# Mutations at a nanobody interface with a Stentor autophagy-related protein

A loop tryptophan was the most distinctive residue of this site on the autophagy-related protein from Stentor coeruleus, and the starting nanobody gathered framework and CDR side chains around it. All structures and outcomes described here were computed predictions, and none was measured experimentally.

Target sequence: MWKFKEDHTLDERKKEVGKIARFWPDKIPMVLEKFKNSRLDNIPKAKLLCPRTYSFFQFISCLRTKLKLDSKQALYVFANEKQLVTGDKSILELYEECKDEDGFLYLKYCEHETLGCNYNLSSE

Starting nanobody: EVQLVESGGGQVETGGSLRLSCQASGSNFELYEMAWFRQRPGKEREFVATISPSGSSTTYGSSVKGRFTISRDNAKSTVYLQMNSLKPEDTAVYYCYALRVLDDSWGQGTQVTVSS

This is the structural model for those sequences.
């Protein structure tokens, strides 16, 4: 469940992606939210723009800095609440694989790998 | 976490030139993509130009391409907009904008008025 989708209709979200594509053609539109069980800080802005050329590792480095995490604190990021994202994938590759129908890439973060482990267990 | 202050706005005749400056304060200016936006009377804020952190890549809105040039001086933490061949349609408040993945900031704007 995404607060951004609760706060904005599908048409509004698609319109916003269209504006981003026009104004920022080299950026990937993203929504970043915390898993509700996480003790990490919230990021005040859910909507983000990331350069198409970033690796996921570069994105994680920015996120760790924003959350003020030191090297001992764990950070995990999941696409669509389902897929743990690994560092060698580019943001563009992740976007093309995981973008929503509205055109945003939806990411959630937490400090525990187990918060996301059960999201695939019900597929059978 | 940067604060932005624009300057260099004013009144100029059609065909004239004007150079806007945007002074950044705070840390890590060289990591931000910088941009200019404008808001014309009765219109929504619109994109004018953007420049990469190193200054090596620039992009322009179609209405200003060929007439405006964005540049930056990272040693002075400053971004510029050189506006040539000005038209009355360029009359607007011009805003400086700093963007990083998890961080952005707007200036308060500077008025440019182009008289016919």
């Amino acid at each position: 469940m995404w607060k951004f989708k609760e706060d904005h209709t599908l048409d509004e979200r698609k319109k916003e992606v269209g504006k981003i594509a026009r104004f920022w053609p080299d950026k990937i539109p993203m929504v970043l939210e915390k898993f509700k069980n996480s003790r990490l800080d919230n990021i005040p802005k859910a909507k983000l723009l990331c350069p198409r050329t970033y690796s996921f590792f570069q994105f994680i480095s920015c996120l760790r800095t924003k959350l003020k995490l030191d090297s001992k604190q764990a950070l995990y990021v999941f696409a669509n609440e389902k897929q743990l994202v690994t560092g060698d994938k580019s943001i563009l590759e992740l976007y093309e694989e995981c973008k929503d129908e509205d055109g945003f890439l939806y990411l959630k973060y937490c400090e525990h790998e187990t918060l996301g482990c059960n999201y695939n267990l019900s597929s059978e | 976490e940067v604060q932005l202050v624009e300057s260099g706005g004013g009144q100029v005749e059609t065909g004239g030139s004007l150079r806007l400056s945007c002074q950044a304060s705070g840390s890590n200016f060289e990591l931000y993509e910088m941009a200019w936006f404008r808001q014309r009377p009765g219109k929504e804020r619109e994109f004018v130009a953007t420049i990469s952190p190193s200054g090596s890549s620039t992009t322009y809105g179609s209405s200003v391409k060929g007439r405006f040039t964005i540049s930056r001086d990272n040693a002075k933490s400053t971004v510029y907009l050189q506006m040539n061949s000005l038209k009355p349609e360029d009359t607007a408040v011009y805003y400086c904008y700093a963007l990083r993945v998890l961080d952005d900031s707007w200036g308060q704007g500077t008025q440019v008025t182009v008289s016919s």

Residues were numbered sequentially along each chain, without an antibody numbering scheme. Each nanobody mutant was built from and compared with the incumbent, the best design up to that point, and its mutations were carried forward only if it replaced that design.

## Y97I

Y97 in CDR3 lay against the target's loop tryptophan, W24. Replacing it with isoleucine had a negative predicted effect. The mutant could not be placed reliably, perhaps because a short, branched side chain covered the indole less well than an aromatic ring.

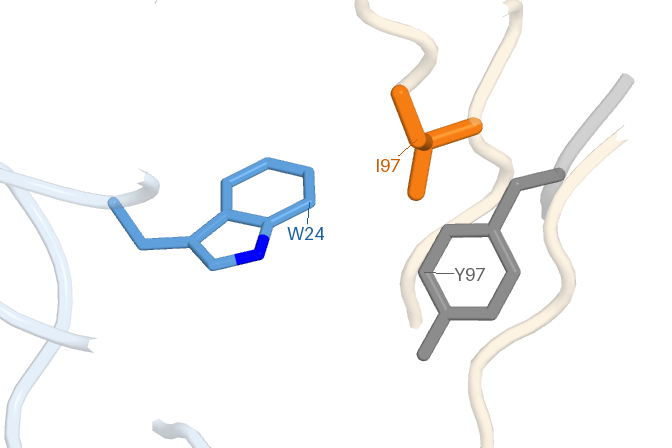
Y97I beside target W24, with the old side chain gray, the new one orange and target residues blue. In every panel, a dashed line is a polar contact in that particular model; the text goes by what most predictions agree on, which may be fewer bonds.

## S57R and L102F

S57R altered a CDR2 serine with no stable contact, while L102F altered a CDR3 leucine touching target L48, C62, L63 and K66. The predicted effect was positive, and this mutant became the incumbent. R57 formed a salt bridge with target D26. F102 kept the leucine's partners and also reached target L32, I43 and F59, apparently filling a hydrophobic pocket between strands and helix. Either mutation could have supplied the gain.

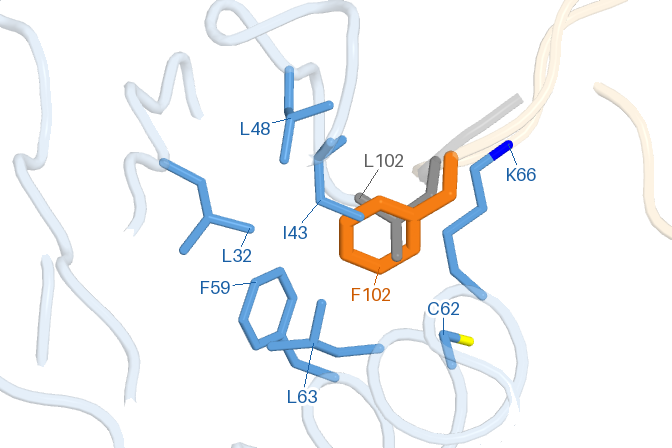
L102F among target L32, I43, L48, F59, C62, L63 and K66.

## A35K and D104W

A35 in CDR1, which grazed target W24, became lysine, and D104 in CDR3, salt-bridged to target K45, became tryptophan. The pair had a strongly negative predicted effect. No dependable pose emerged, but crowding near W24 and loss of the charge pair were both plausible causes.

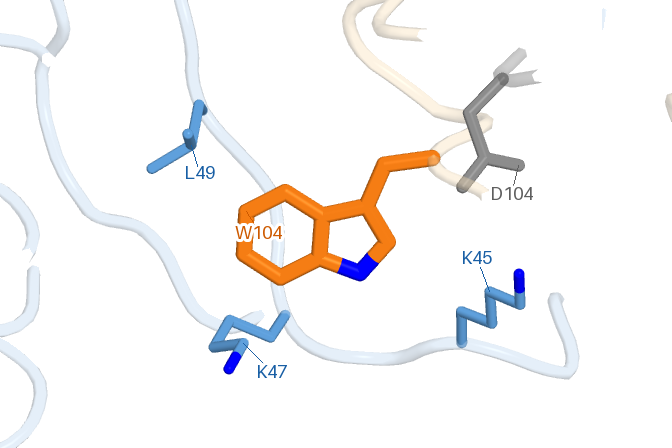
D104W with target K45, K47 and L49.

## L31N and F102L

L31N changed a CDR1 residue without a steady partner, and F102L removed the ring from the target's pocket. The predicted effect was negative. L102 fell short of target L32, I43 and F59, although binder D104 gained packing against target K45. Poorer pocket filling seemed the likelier cause.

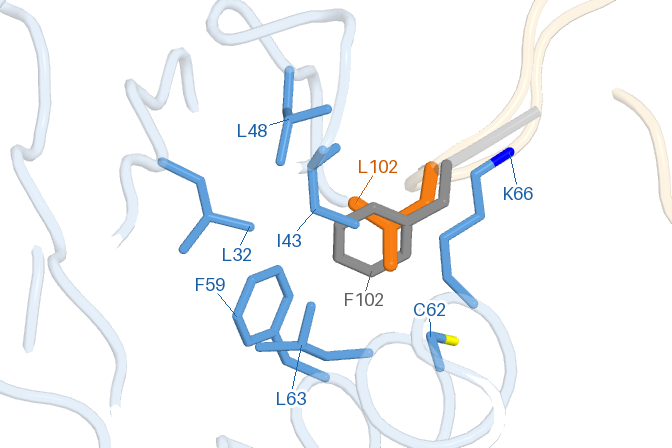
F102L among target L32, I43, L48, F59, C62, L63 and K66.

## T59F and F102Y

T59 in CDR2, which hydrogen-bonded to the target's F23 backbone and touched P25, became phenylalanine, while the pocket-filling F102 became tyrosine. Together they produced a large negative predicted effect, leaving the pose uncertain. The first mutation removed a hydrogen-bonding hydroxyl and the second may have buried one among nonpolar residues, so either could have been responsible.

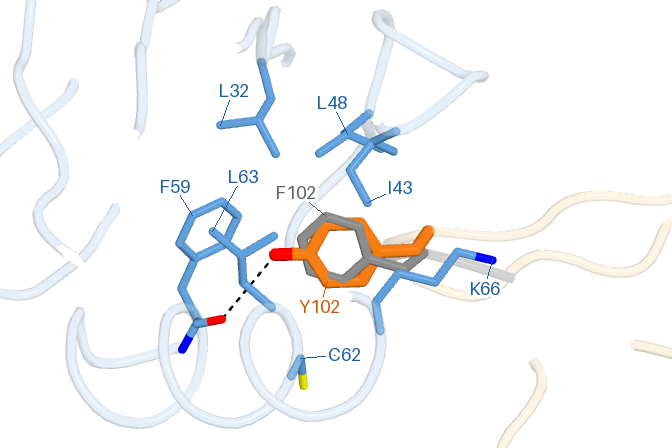
F102Y with target L32, I43, L48, F59, C62, L63 and K66.

## Y97D and V101L

Within CDR3, aspartate replaced Y97 beside target W24, and leucine replaced V101, which rested on target C50, Y54 and F59. The predicted effect was strongly negative, and the complex could not be modelled with confidence. Losing the ring at binder position 97 may again have mattered, though leucine's different branching could also have contributed.

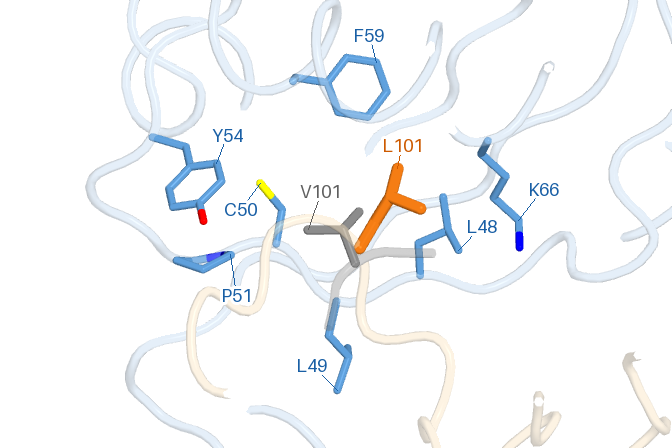
V101L with target L48, L49, C50, P51, Y54, F59 and K66.

## V101I and F102L

This mutant enlarged V101, next to target C50, Y54 and F59, to isoleucine and reduced F102 in the pocket to leucine. A negative predicted effect followed. No reliable contacts were available to explain it, but it matched the earlier F102L mutant and left isoleucine's own effect unresolved.

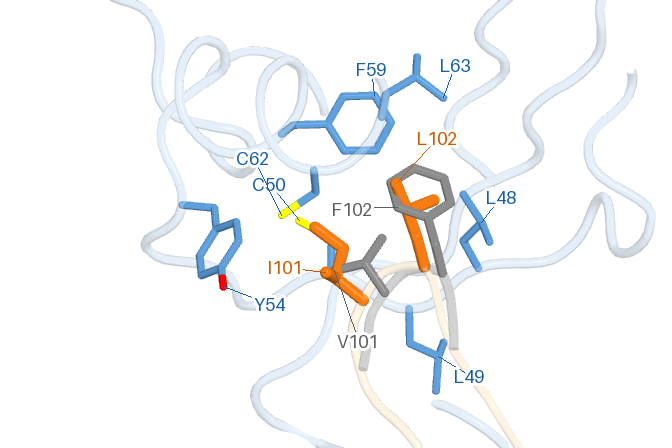
V101I and F102L with target L48, L49, C50, Y54, F59, C62 and L63.

## D104Y

Tyrosine replaced D104, the binder's salt-bridge partner for target K45. On its own, this mutation had a negative predicted effect. Y104 lay against the lysine, suggesting that packing did not make up for the lost charge attraction.

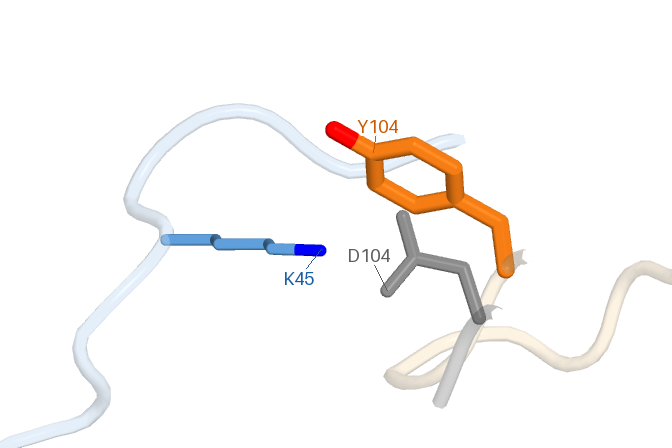
D104Y beside target K45.

## T50G and D104K

T50G removed a CDR2 side chain touching target W24, and D104K reversed the charge facing target K45. The predicted effect was large and negative, with no trustworthy placement of the nanobody. A gap beside the tryptophan and repulsion between the lysines were possible explanations.

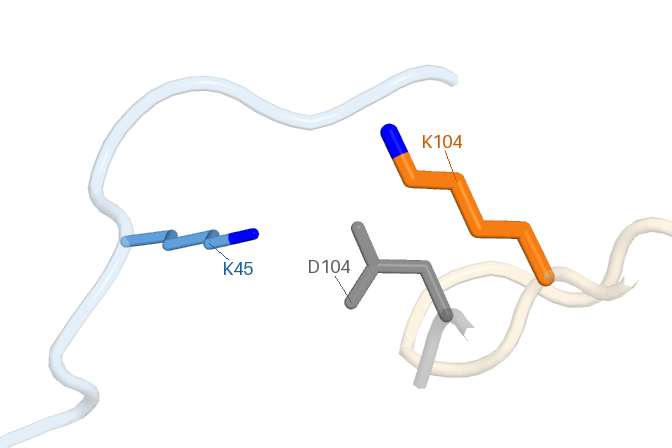
D104K beside target K45.

## S52N and V101I

S52 in CDR2, which lacked a stable contact, became asparagine, and V101, against target C50, Y54 and F59, became isoleucine. A strongly positive predicted effect made this mutant the incumbent. N52 hydrogen-bonded to target D26, while I101 kept target C50 and F59 and exchanged Y54 for C62.

Elsewhere, binder T50 gained a hydrogen bond to the target's F23 backbone, and binder R57 and T59 gained packing against target P25 and F23, respectively. Framework F37 lost contact with target W24. CDR2 appeared to sit more snugly, although the contributions of the two mutations were not separated.

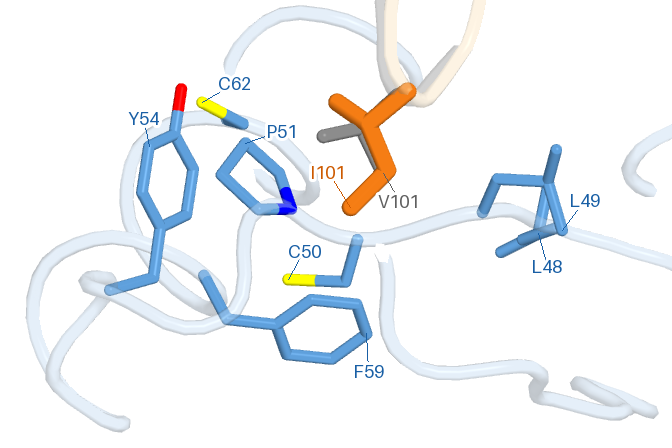
V101I with target L48, L49, C50, P51, Y54, F59 and C62.

## F102L

Binder F102, which filled the pocket and now hydrogen-bonded through its backbone to target K66, was changed to leucine alone. The predicted effect was strongly negative. That bond and the contacts with target L32, I43 and F59 disappeared. Binder T59 also lost its hydrogen bond to target F23 and its contact with P25, while binder D104 gained packing against target K45. This isolated the value of phenylalanine, which probably lay in its reach across the pocket.

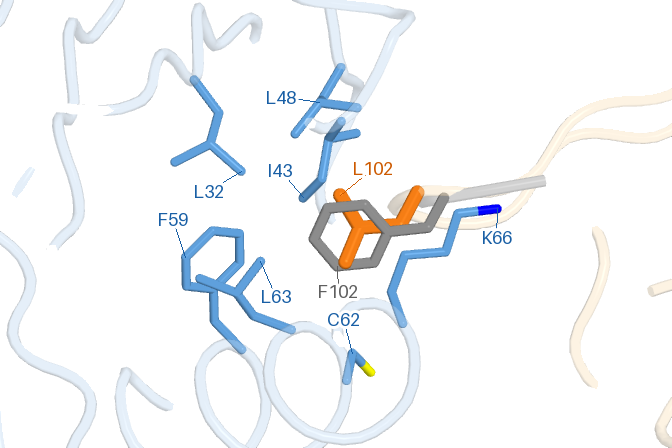
F102L surrounded by target L32, I43, L48, F59, C62, L63 and K66.

## I101V

Binder I101, touching target C50, F59 and C62, was returned to valine. The reversion had a negative predicted effect. V101 regained target Y54 but lost C62, suggesting that isoleucine's extra carbon improved packing against the helix.

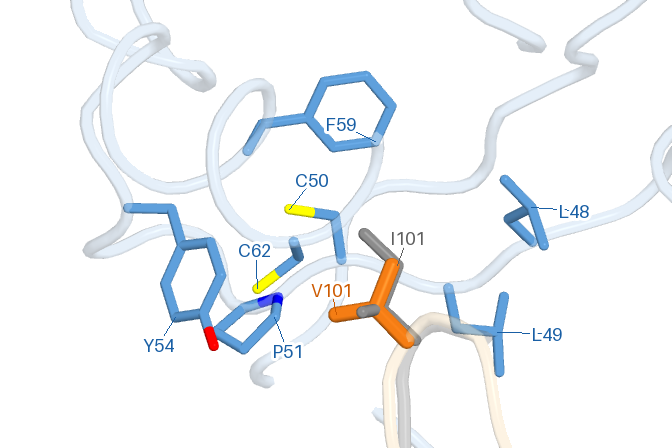
I101V with target L48, L49, C50, P51, Y54, F59 and C62.

## N52H

Histidine replaced binder N52, a hydrogen-bond partner of target D26. The result was a large negative predicted effect. H52 only brushed D26, and the binder lost the packing of A35 against target W24, the T50 bond to target F23 and the R57 contact with target P25. The bulkier ring may have unsettled the fit along this loop.

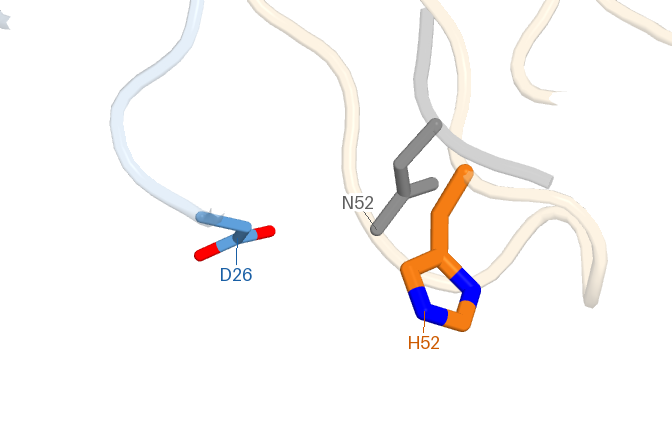
N52H beside target D26.

## T50L and R57N

T50L replaced a threonine that bonded to the target's F23 backbone and touched W24, and R57N replaced an arginine that touched target P25 and paired with D26. Their joint predicted effect was strongly negative. L50 still met W24 but lacked the hydrogen bond, and N57 scarcely reached D26. Binder E33 also lost packing against target W24 and K27, and binder T59 lost its bond to target F23. The loss of polar contacts was the likely cause.

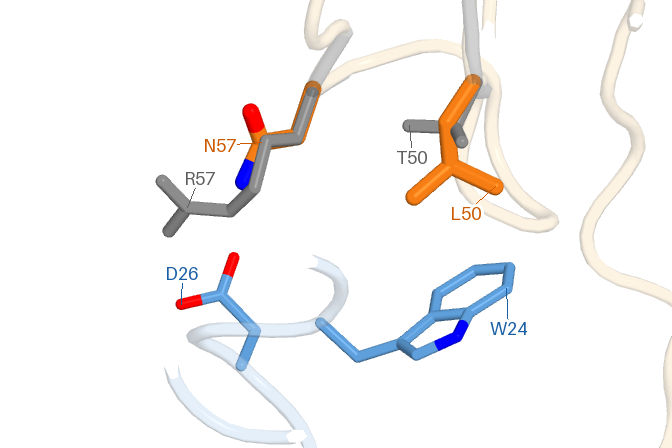
T50L and R57N with target W24 and D26, with the old binder overlaid on the new pose.

## E33V and T50F

E33 in CDR1 touched target W24 and formed a salt bridge with K27, but lay near the like-charged D26. It became valine, while binder T50, beside target F23 and W24, became phenylalanine. The predicted effect was strongly negative, and no pose was convincing. Lost polar contacts or crowding at the tryptophan could have accounted for this.

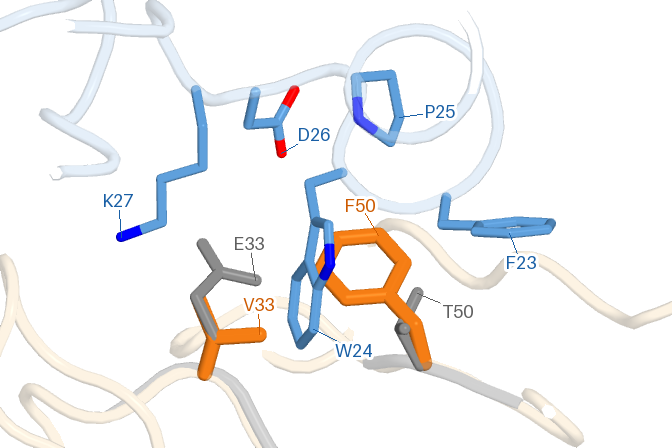
E33V and T50F overlaid on the earlier design's pose, with target F23, W24, P25, D26 and K27.

## E33D

Binder E33, lying against target W24 and K27 and close to D26, was shortened to aspartate. The predicted effect was positive, and the mutant replaced the incumbent. D33 preserved the packing and the K27 salt bridge without approaching D26, which probably relieved repulsion.

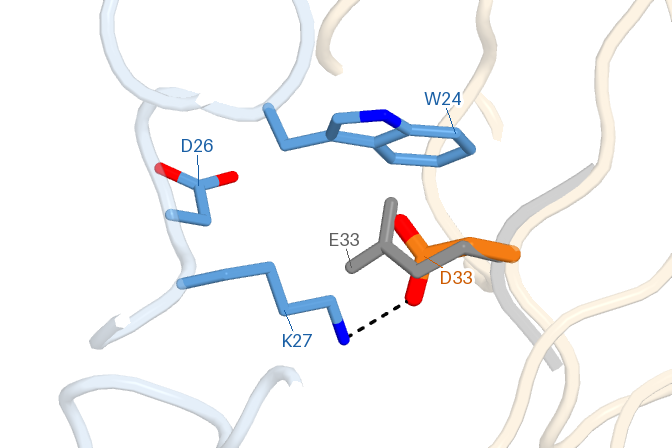
E33D with target W24, D26 and K27.

## The resulting design and what the predictions favored

The best design carried E33D, S52N, S57R, V101I and L102F. Their combined predicted effect relative to the start was strongly positive, and the interface was modelled with confidence.

Final nanobody: EVQLVESGGGQVETGGSLRLSCQASGSNFELYDMAWFRQRPGKEREFVATINPSGSRTTYGSSVKGRFTISRDNAKSTVYLQMNSLKPEDTAVYYCYALRIFDDSWGQGTQVTVSS

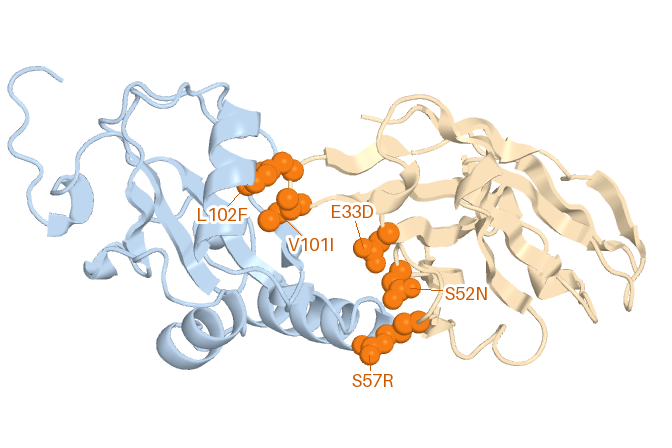
The final complex, with the target pale blue, the binder pale orange and side chains differing from the start as orange spheres.

On the target's hydrophobic surface, the predictions favored phenylalanine at binder position 102 to fill the pocket and isoleucine at 101 to reach the helix. Nearby acids complemented the target's lysines: binder D104 paired with K45, and binder D103, never mutated, paired with K66.

Around target W24, they favored an aromatic residue at binder position 97, accompanied by A35 and L99, and a short acid at 33 facing target K27. Binder T50 and T59 supplied hydrogen bonds to the target's F23 backbone and R57 supplied a positive charge for target D26, although none of these three was mutated alone. Asparagine was preferred to histidine at binder position 52, even though its bond to D26 was not among the final contacts.

The predictions argued most directly against leucine at binder position 102, histidine at 52, and removal of the ring at 97 or the acid at 104. Paired mutations also suggested, less certainly, avoiding tyrosine at 102, lysine at 35 and nonpolar replacements for threonines 50 and 59.